Interviewer: What chemical problem does this site pose?

Designer: The target, a deoxynucleoside kinase domain-containing protein from Eubacteriales, presents a glycine-rich loop with exposed backbone, flanked by charged side chains and hydrophobic patches. A binder must satisfy polar groups while covering greasy ones. Every structure and outcome here is computed by a prediction model, not measured.

Interviewer: The target sequence is: MRKQVFIINGQGGVGKDTICNCAAQYFRVRNVSSITPIVEIARFAGWDGQKTLAARRLLSQLKQAFTEFNDLSFTYCLKAYQDFLGSDDEILFLHVREPEEIERLKTAIGPDCRTLLVRRSGLSARHYGNRSDDEVESYPYDLYFDNHPPLDTLPERVRNFFEKL

The starting binder is: QRPLEDPEFRRRFAELLQQGPNTFEDFLRALREEFPDIEFTQEDILEFQMFFDDWESDFDGEGFLKFLQ

Co-folded model of the target and the binder:
């Protein structure tokens, strides 16, 4: 299998990390989140690591501030891509939430990078949840993965999805 | 039929996540104590694990809670 790079996103609750964990059962996977350098800054500043709602909101605000200041998360993801190219890993997942940053990062990495949205249509239709997130779904992703039931077939469906690409 | 199809179950599920259980096993134990009359199937438990993992890794807590509620 040749190296593959995905910028991956999904509304909270769709099982994005579960998909990545399933892929890791069959491929050498590297997961990199655009929030990681922000988490490290917050911990240096005294955050105890408790992911309360207030802390999650702070991290989102800090990510935006450092994007404006020195493009921190973007630069971090590009370095992770370069490190991936020199590694034995087969799949890189870059976890990025903001559509404008997805577009910038895809453009910078180039044609070997594809954007992937994870969706969970079966669950959201039955649970009456407020699944609409206009911002996450407003981007024209290259690929879509539907995490539909039953979940016990999910690992094989994930394997087949990535093998065909 | 399925627990997460019930709005009251989803509300308590979300509240228990916000209490910050350290592990999925602690979270699942709290769910069983809250709803002792519900027998969770294997599919239910896989679904709860998936939500727990997303909650732990996703930094958009407001979007996540909106999805559940």
């Amino acid at each position: 299998m040749r190296k593959q790079v995905f910028i991956i996103n999904g509304q909270g609750g769709v099982g994005k990390d579960t998909i990545c964990n399933c892929a890791a059962q069959y491929f050498r996977v590297r997961n990199v989140s655009s929030i990681t350098p922000i988490v490290e800054i917050a911990r240096f500043a005294g955050w105890d690591g408790q992911k309360t709602l207030a802390a999650r909101r702070l991290l989102s605000q800090l990510k935006q501030a450092f994007t404006e200041f020195n493009d921190l998360s973007f630069t971090y993801c590009l370095k992770a891509y370069q490190d991936f190219l020199g590694s034995d890993d087969e799949i890189l997942f870059l976890h990025v939430r903001e559509p404008e940053e997805i577009e910038r990062l895809k453009t910078a990495i180039g044609p070997d990078c594809r954007t992937l949205l994870v969706r969970r249509s079966g669950l959201s239709a039955r649970h009456y949840g407020n699944r609409s997130d206009d911002e996450v779904e407003s981007y024209p992703y290259d690929l879509y993965f539907d995490n539909h039931p039953p979940l016990d077939t999910l690992p094989e469906r994930v394997r087949n999805f990535f093998e065909k690409l | 039929q399925r627990p997460l199809e019930d709005p009251e179950f989803r509300r308590r599920f979300a509240e228990l996540l916000q209490q910050g259980p350290n592990t999925f096993e602690d979270f699942l134990r709290a769910l069983r104590e809250e709803f002792p009359d519900i027998e969770f199937t294997q599919e239910d438990i896989l679904e709860f694990q998936m939500f727990f993992d997303d909650w732990e890794s996703d930094f958009d807590g407001e979007g996540f809670l909106k999805f559940l509620q």

The first mutant has D to Y at position 54, S to A at 57, F to A at 59 and K to Q at 66. How does it fare?

Designer: It ranks lower than the start, with no reliable pose. Binder D54 hydrogen-bonds to the target backbone from G13 to K16, and binder S57 to target D17. Tyrosine probably cannot mimic that carboxylate, though any of the substitutions could contribute.

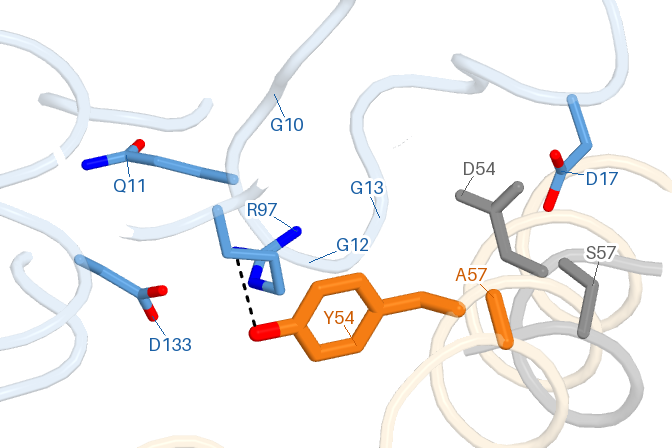
D54Y and S57A near target G12, G13 and D17, with old side chains gray, new ones orange and target residues blue. These views use one predicted model apiece and draw its polar contacts as dashes; the discussion ignores those that don't recur across predictions.

Interviewer: What about E to R at positions 43 and 47, with F to W at 67?

Designer: The mutant is predicted to bind worse, and its placement is uncertain. Binder E43 hydrogen-bonds to the backbone of target L151, while E47 pairs with target R120, which an arginine would likely repel.

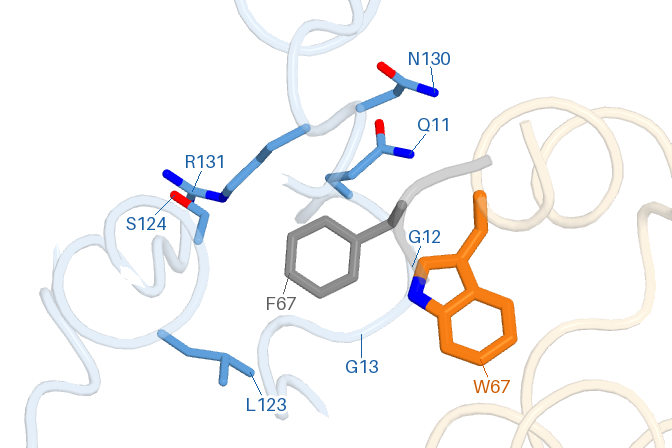
F67W, overlaid on the earlier pose, near target G12, G13 and R131.

Interviewer: And Q to M at position 18, E to R at 47, D to M at 53 and D to E at 58?

Designer: This is a poorer predicted binder, again without a dependable pose. The charge reversal facing target R120 recurs, and lengthening binder D58 may disturb its salt bridge with target R97.

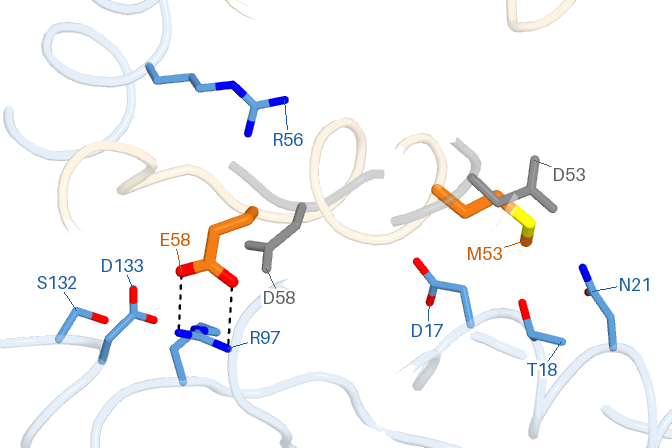
D58E and D53M near target D17, T18, R56 and R97.

Interviewer: Suppose we take E to W at position 43, E to Q at 47 and D to N at 60?

Designer: That is computed to be unfavorable, with no trustworthy pose. Binder D60 has no stable contact to lose, so suspicion falls on the glutamates that meet target L151 and R120.

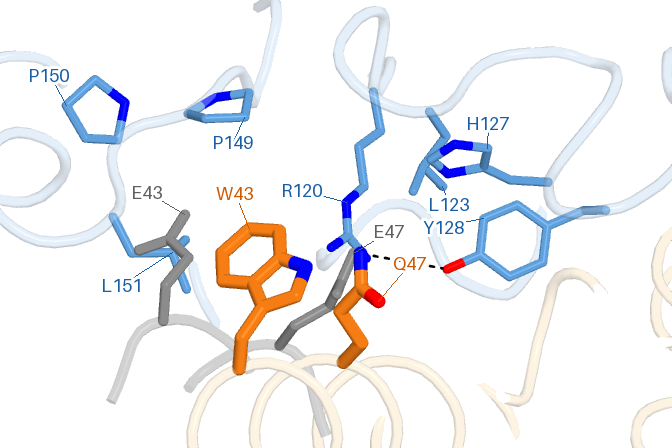
E43W and E47Q near target R120, P150 and L151.

Interviewer: Next come F to E at position 51, F to W at 59, G to N at 63 and F to Y at 67.

Designer: The ranking is about unchanged. Binder E51 trades packing on target G13 and R120 for a salt bridge to R120. Binder W59 reaches beyond target I35 to neighbors including L59 and R97, without net gain for the mutant.

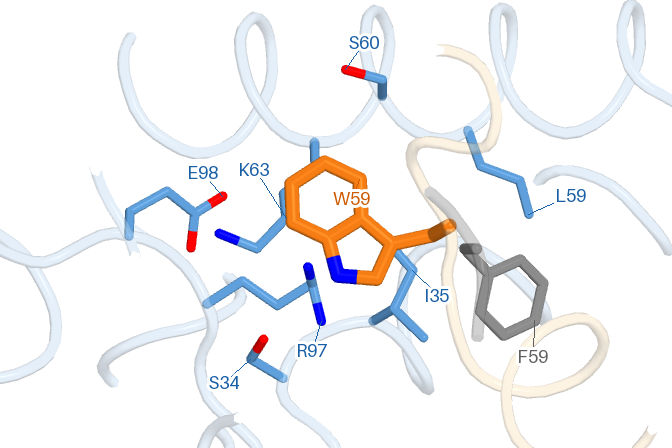
F59W among target I35, L59, S60, K63, R97 and E98.

Interviewer: What follows from M to F at position 50 and K to E at 66?

Designer: The modelled interaction stays about level, so the start remains the current lead. Binder F50 keeps methionine's contacts and adds target N147, but binder E43 loses target L151, and position 66 loses its backbone bond to target N130.

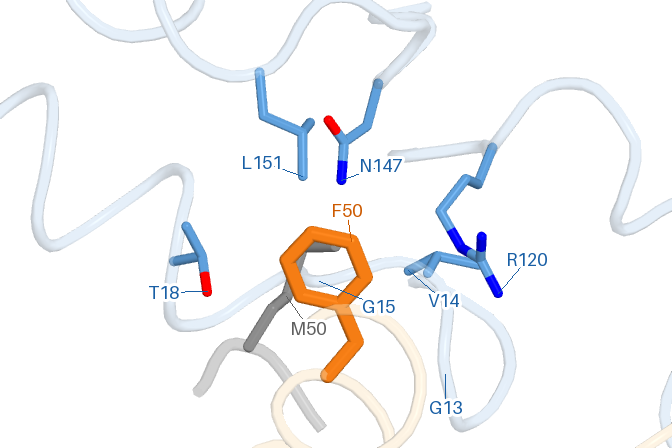
M50F beside target G15, T18, R120, N147 and L151.

Interviewer: How about E to H at position 56, G to D at 61 and K to E at 66?

Designer: This mutant ranks higher and becomes the current lead. The pose shifts, bringing binder D61 and W55 against target K51, and D61 bonds through backbone to target R56. Added acid may suit this basic region, although binder H56 and E66 only graze the target and D54 loses some loop bonds.

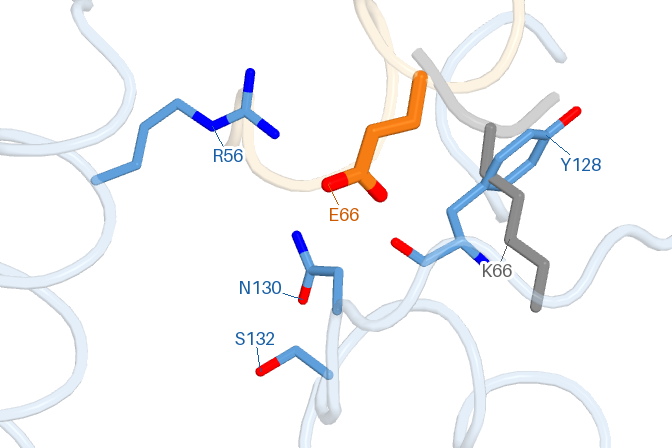
K66E near target R56, Y128 and N130.

Interviewer: Then R to L at position 10 and F to Y at 51?

Designer: The pair is predicted to bind better and carries forward. Binder Y51 keeps its ring on target G13 and adds a hydrogen bond to target R120, a plausible benefit of the hydroxyl. Binder L10 merely brushes target R126. The pose also moves, restoring binder D58's salt bridge to target R97.

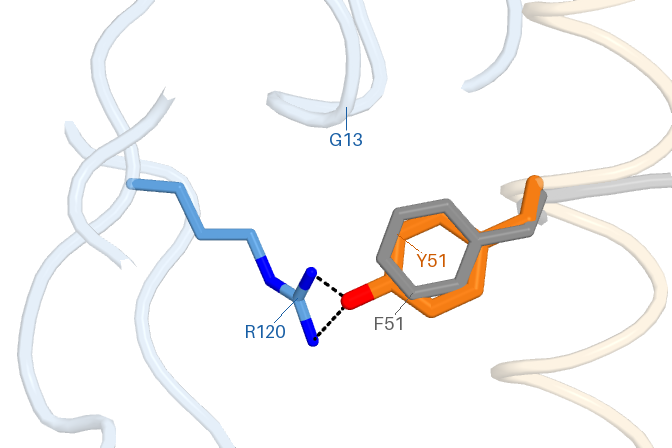
F51Y beside target G13 and R120.

Interviewer: What of E to Q at position 43, S to M at 57, E to A at 62 and E to D at 66?

Designer: The modelled interaction gets weaker. Binder Q43 still bonds to target L151 but no longer packs there or on P150. The shorter binder D66 loses the salt bridge that E66 makes with target R131 in the current lead, which may also matter.

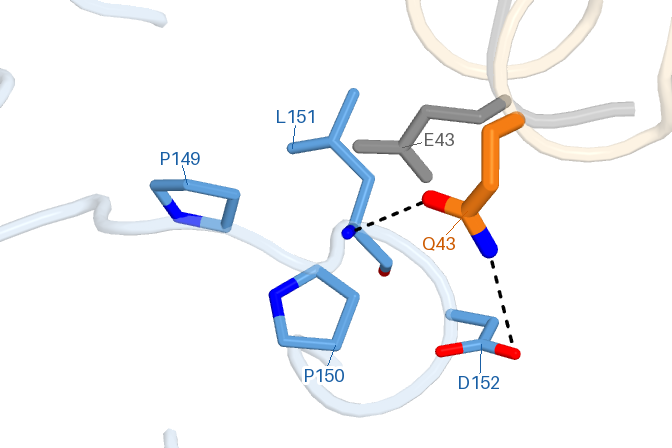
E43Q beside target P150, L151 and D152.

Interviewer: Consider D to R at position 53, D to L at 54, E to L at 62 and F to Q at 67.

Designer: The mutant ranks far lower and has no reliable pose. Leucine's side chain cannot accept the hydrogen bonds that binder D54 takes from target G13, V14 and G15, making it the likeliest cause.

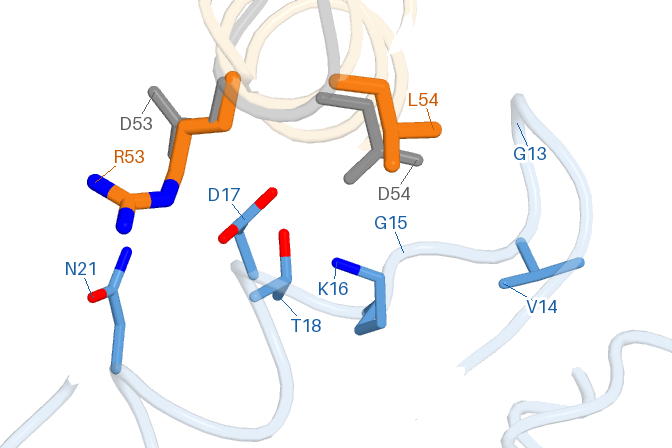
D54L and D53R, overlaid on the earlier pose, along target G13 to T18.

Interviewer: And L to F at position 46 with M to Y at 50?

Designer: This is a much poorer predicted binder, which cannot be placed with confidence. Both original side chains rest on target L151. Phenylalanine at 50 is tolerated in an earlier mutant, so the hydroxyl or the paired rings may be the difficulty.

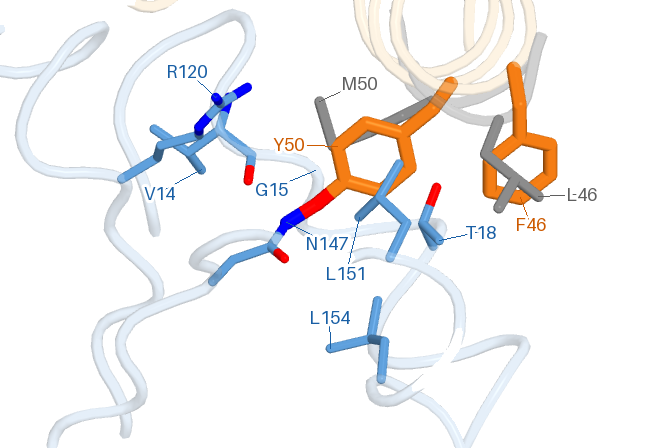
M50Y and L46F near target G15, T18, R120 and L151.

Interviewer: What happens with L to I at position 46 and F to H at 64?

Designer: They are computed to be strongly unfavorable. Binder I46 loses target D152, H64 loses target G13, and in the shifted pose binder E43 lets go of target P150 and L151. Branching at 46 or polarity at 64 could be responsible.

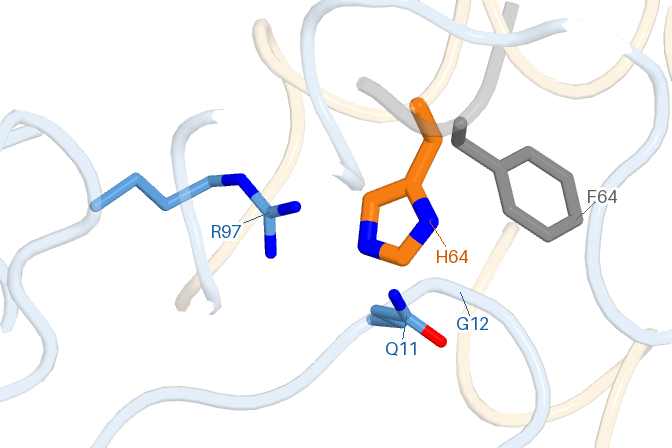
F64H near target Q11, G12 and R97, with the old binder overlaid on the new pose.

Interviewer: Now E to W at position 47 and D to R at 60?

Designer: The mutant is predicted to bind far worse, with no credible pose. Binder E47's salt bridge partner is target R120, and D60 now rests on target R97, so each substitution removes an acid beside an arginine.

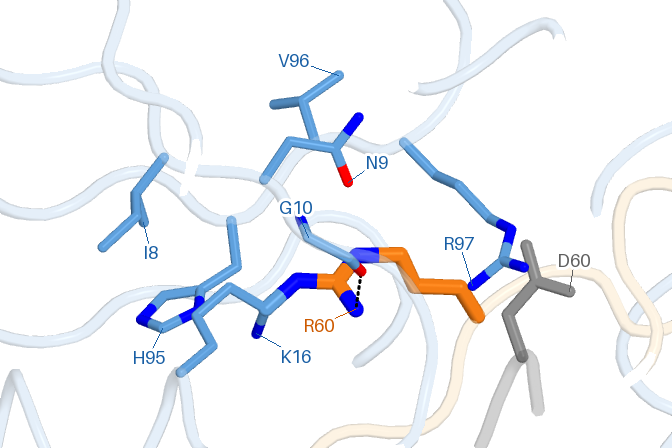
D60R near target K16, H95 and R97.

Interviewer: How do L to E at position 46, E to L at 47 and F to S at 67 compare?

Designer: They rank much lower, and the pose is unresolved. A charge replaces the leucine beside target L151 and D152, leucine cannot pair with target R120, and serine lacks the ring that covers target H127.

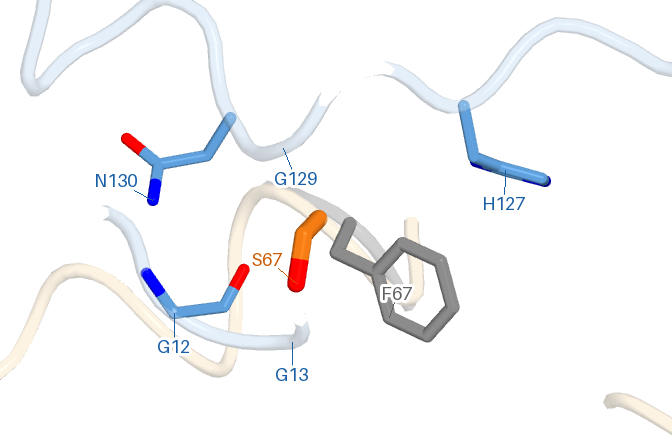
F67S, overlaid on the earlier pose, near target G12, G13 and H127.

Interviewer: What about L to R at position 10, F to P at 59, F to I at 64 and L to I at 65?

Designer: This is a better predicted binder and becomes the current lead. Binder P59 retains target I35 and V39, yet the substituted residues mostly touch less, so their contacts do not explain the gain. Proline may stiffen the binder's loop. Elsewhere, binder M50 gains target T18 and D54 bonds to the backbone of target D17.

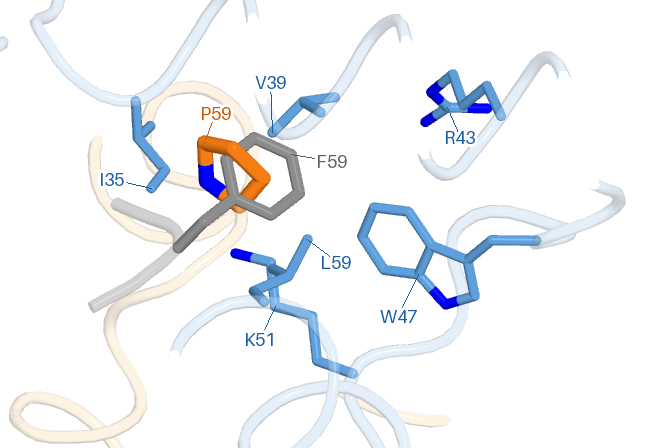
F59P near target I35, V39, W47 and L59.

Interviewer: And M to L at position 50 with W to D at 55?

Designer: The modelled interaction gets much stronger, and both carry forward. Binder L50 keeps target G15, T18 and R120 and adds L151. Binder D55 retains the backbone bond to target K51 and forms salt bridges with K51 and R56, which tryptophan cannot do. Binder Q18 also settles against target K51 and T52. Either substitution could drive the gain.

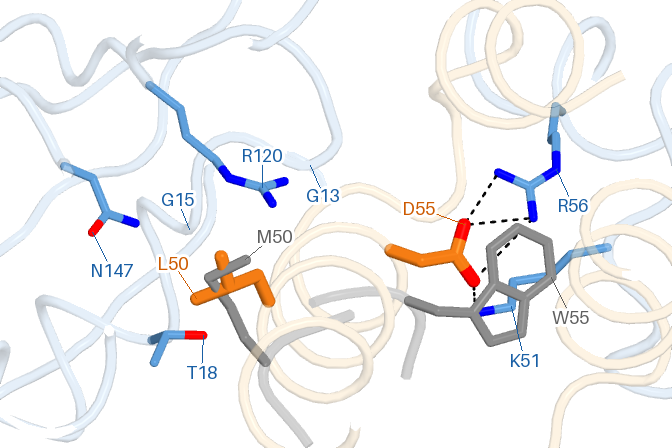
M50L and W55D near target G15, T18, K51, R56 and R120.

Interviewer: Which design is best overall?

Designer: That mutant, which ranks far higher than the start and has a confidently predicted interface. Its sequence is: QRPLEDPEFRRRFAELLQQGPNTFEDFLRALREEFPDIEFTQEDILEFQLYFDDDHSDPDDEGIIEFLQ

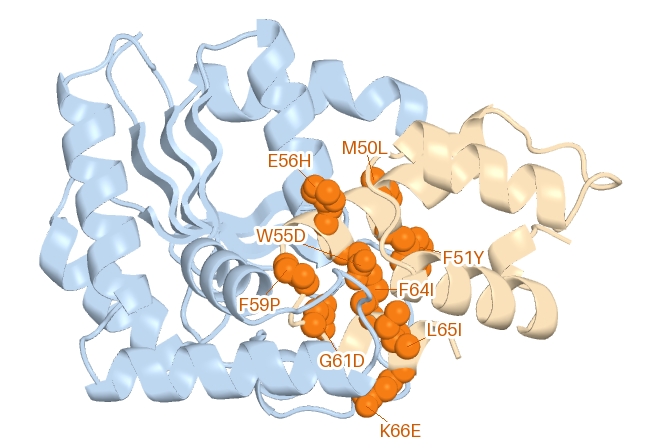
The final complex, with the target pale blue, the binder pale orange and side chains that differ from the start as orange spheres.

Interviewer: So what does this target want from a binder?

Designer: The predictions favor acids at specific binder positions: D54 for the target's glycine-rich backbone, E47 for target R120, D55 for target K51 and R56, D58 for target K16, and D60 and D61 for target R97. Binder E43 and the leucines at 46 and 50 cover target L151, tyrosine at 51 lies on target G13, and proline suffices at 59 against target I35.

They disfavor replacing binder D54 or E47, putting positive charge opposite the target's arginines, and changing L46. Every mutant doing so ranks lower, though always with other substitutions present, so these cautions remain inferences.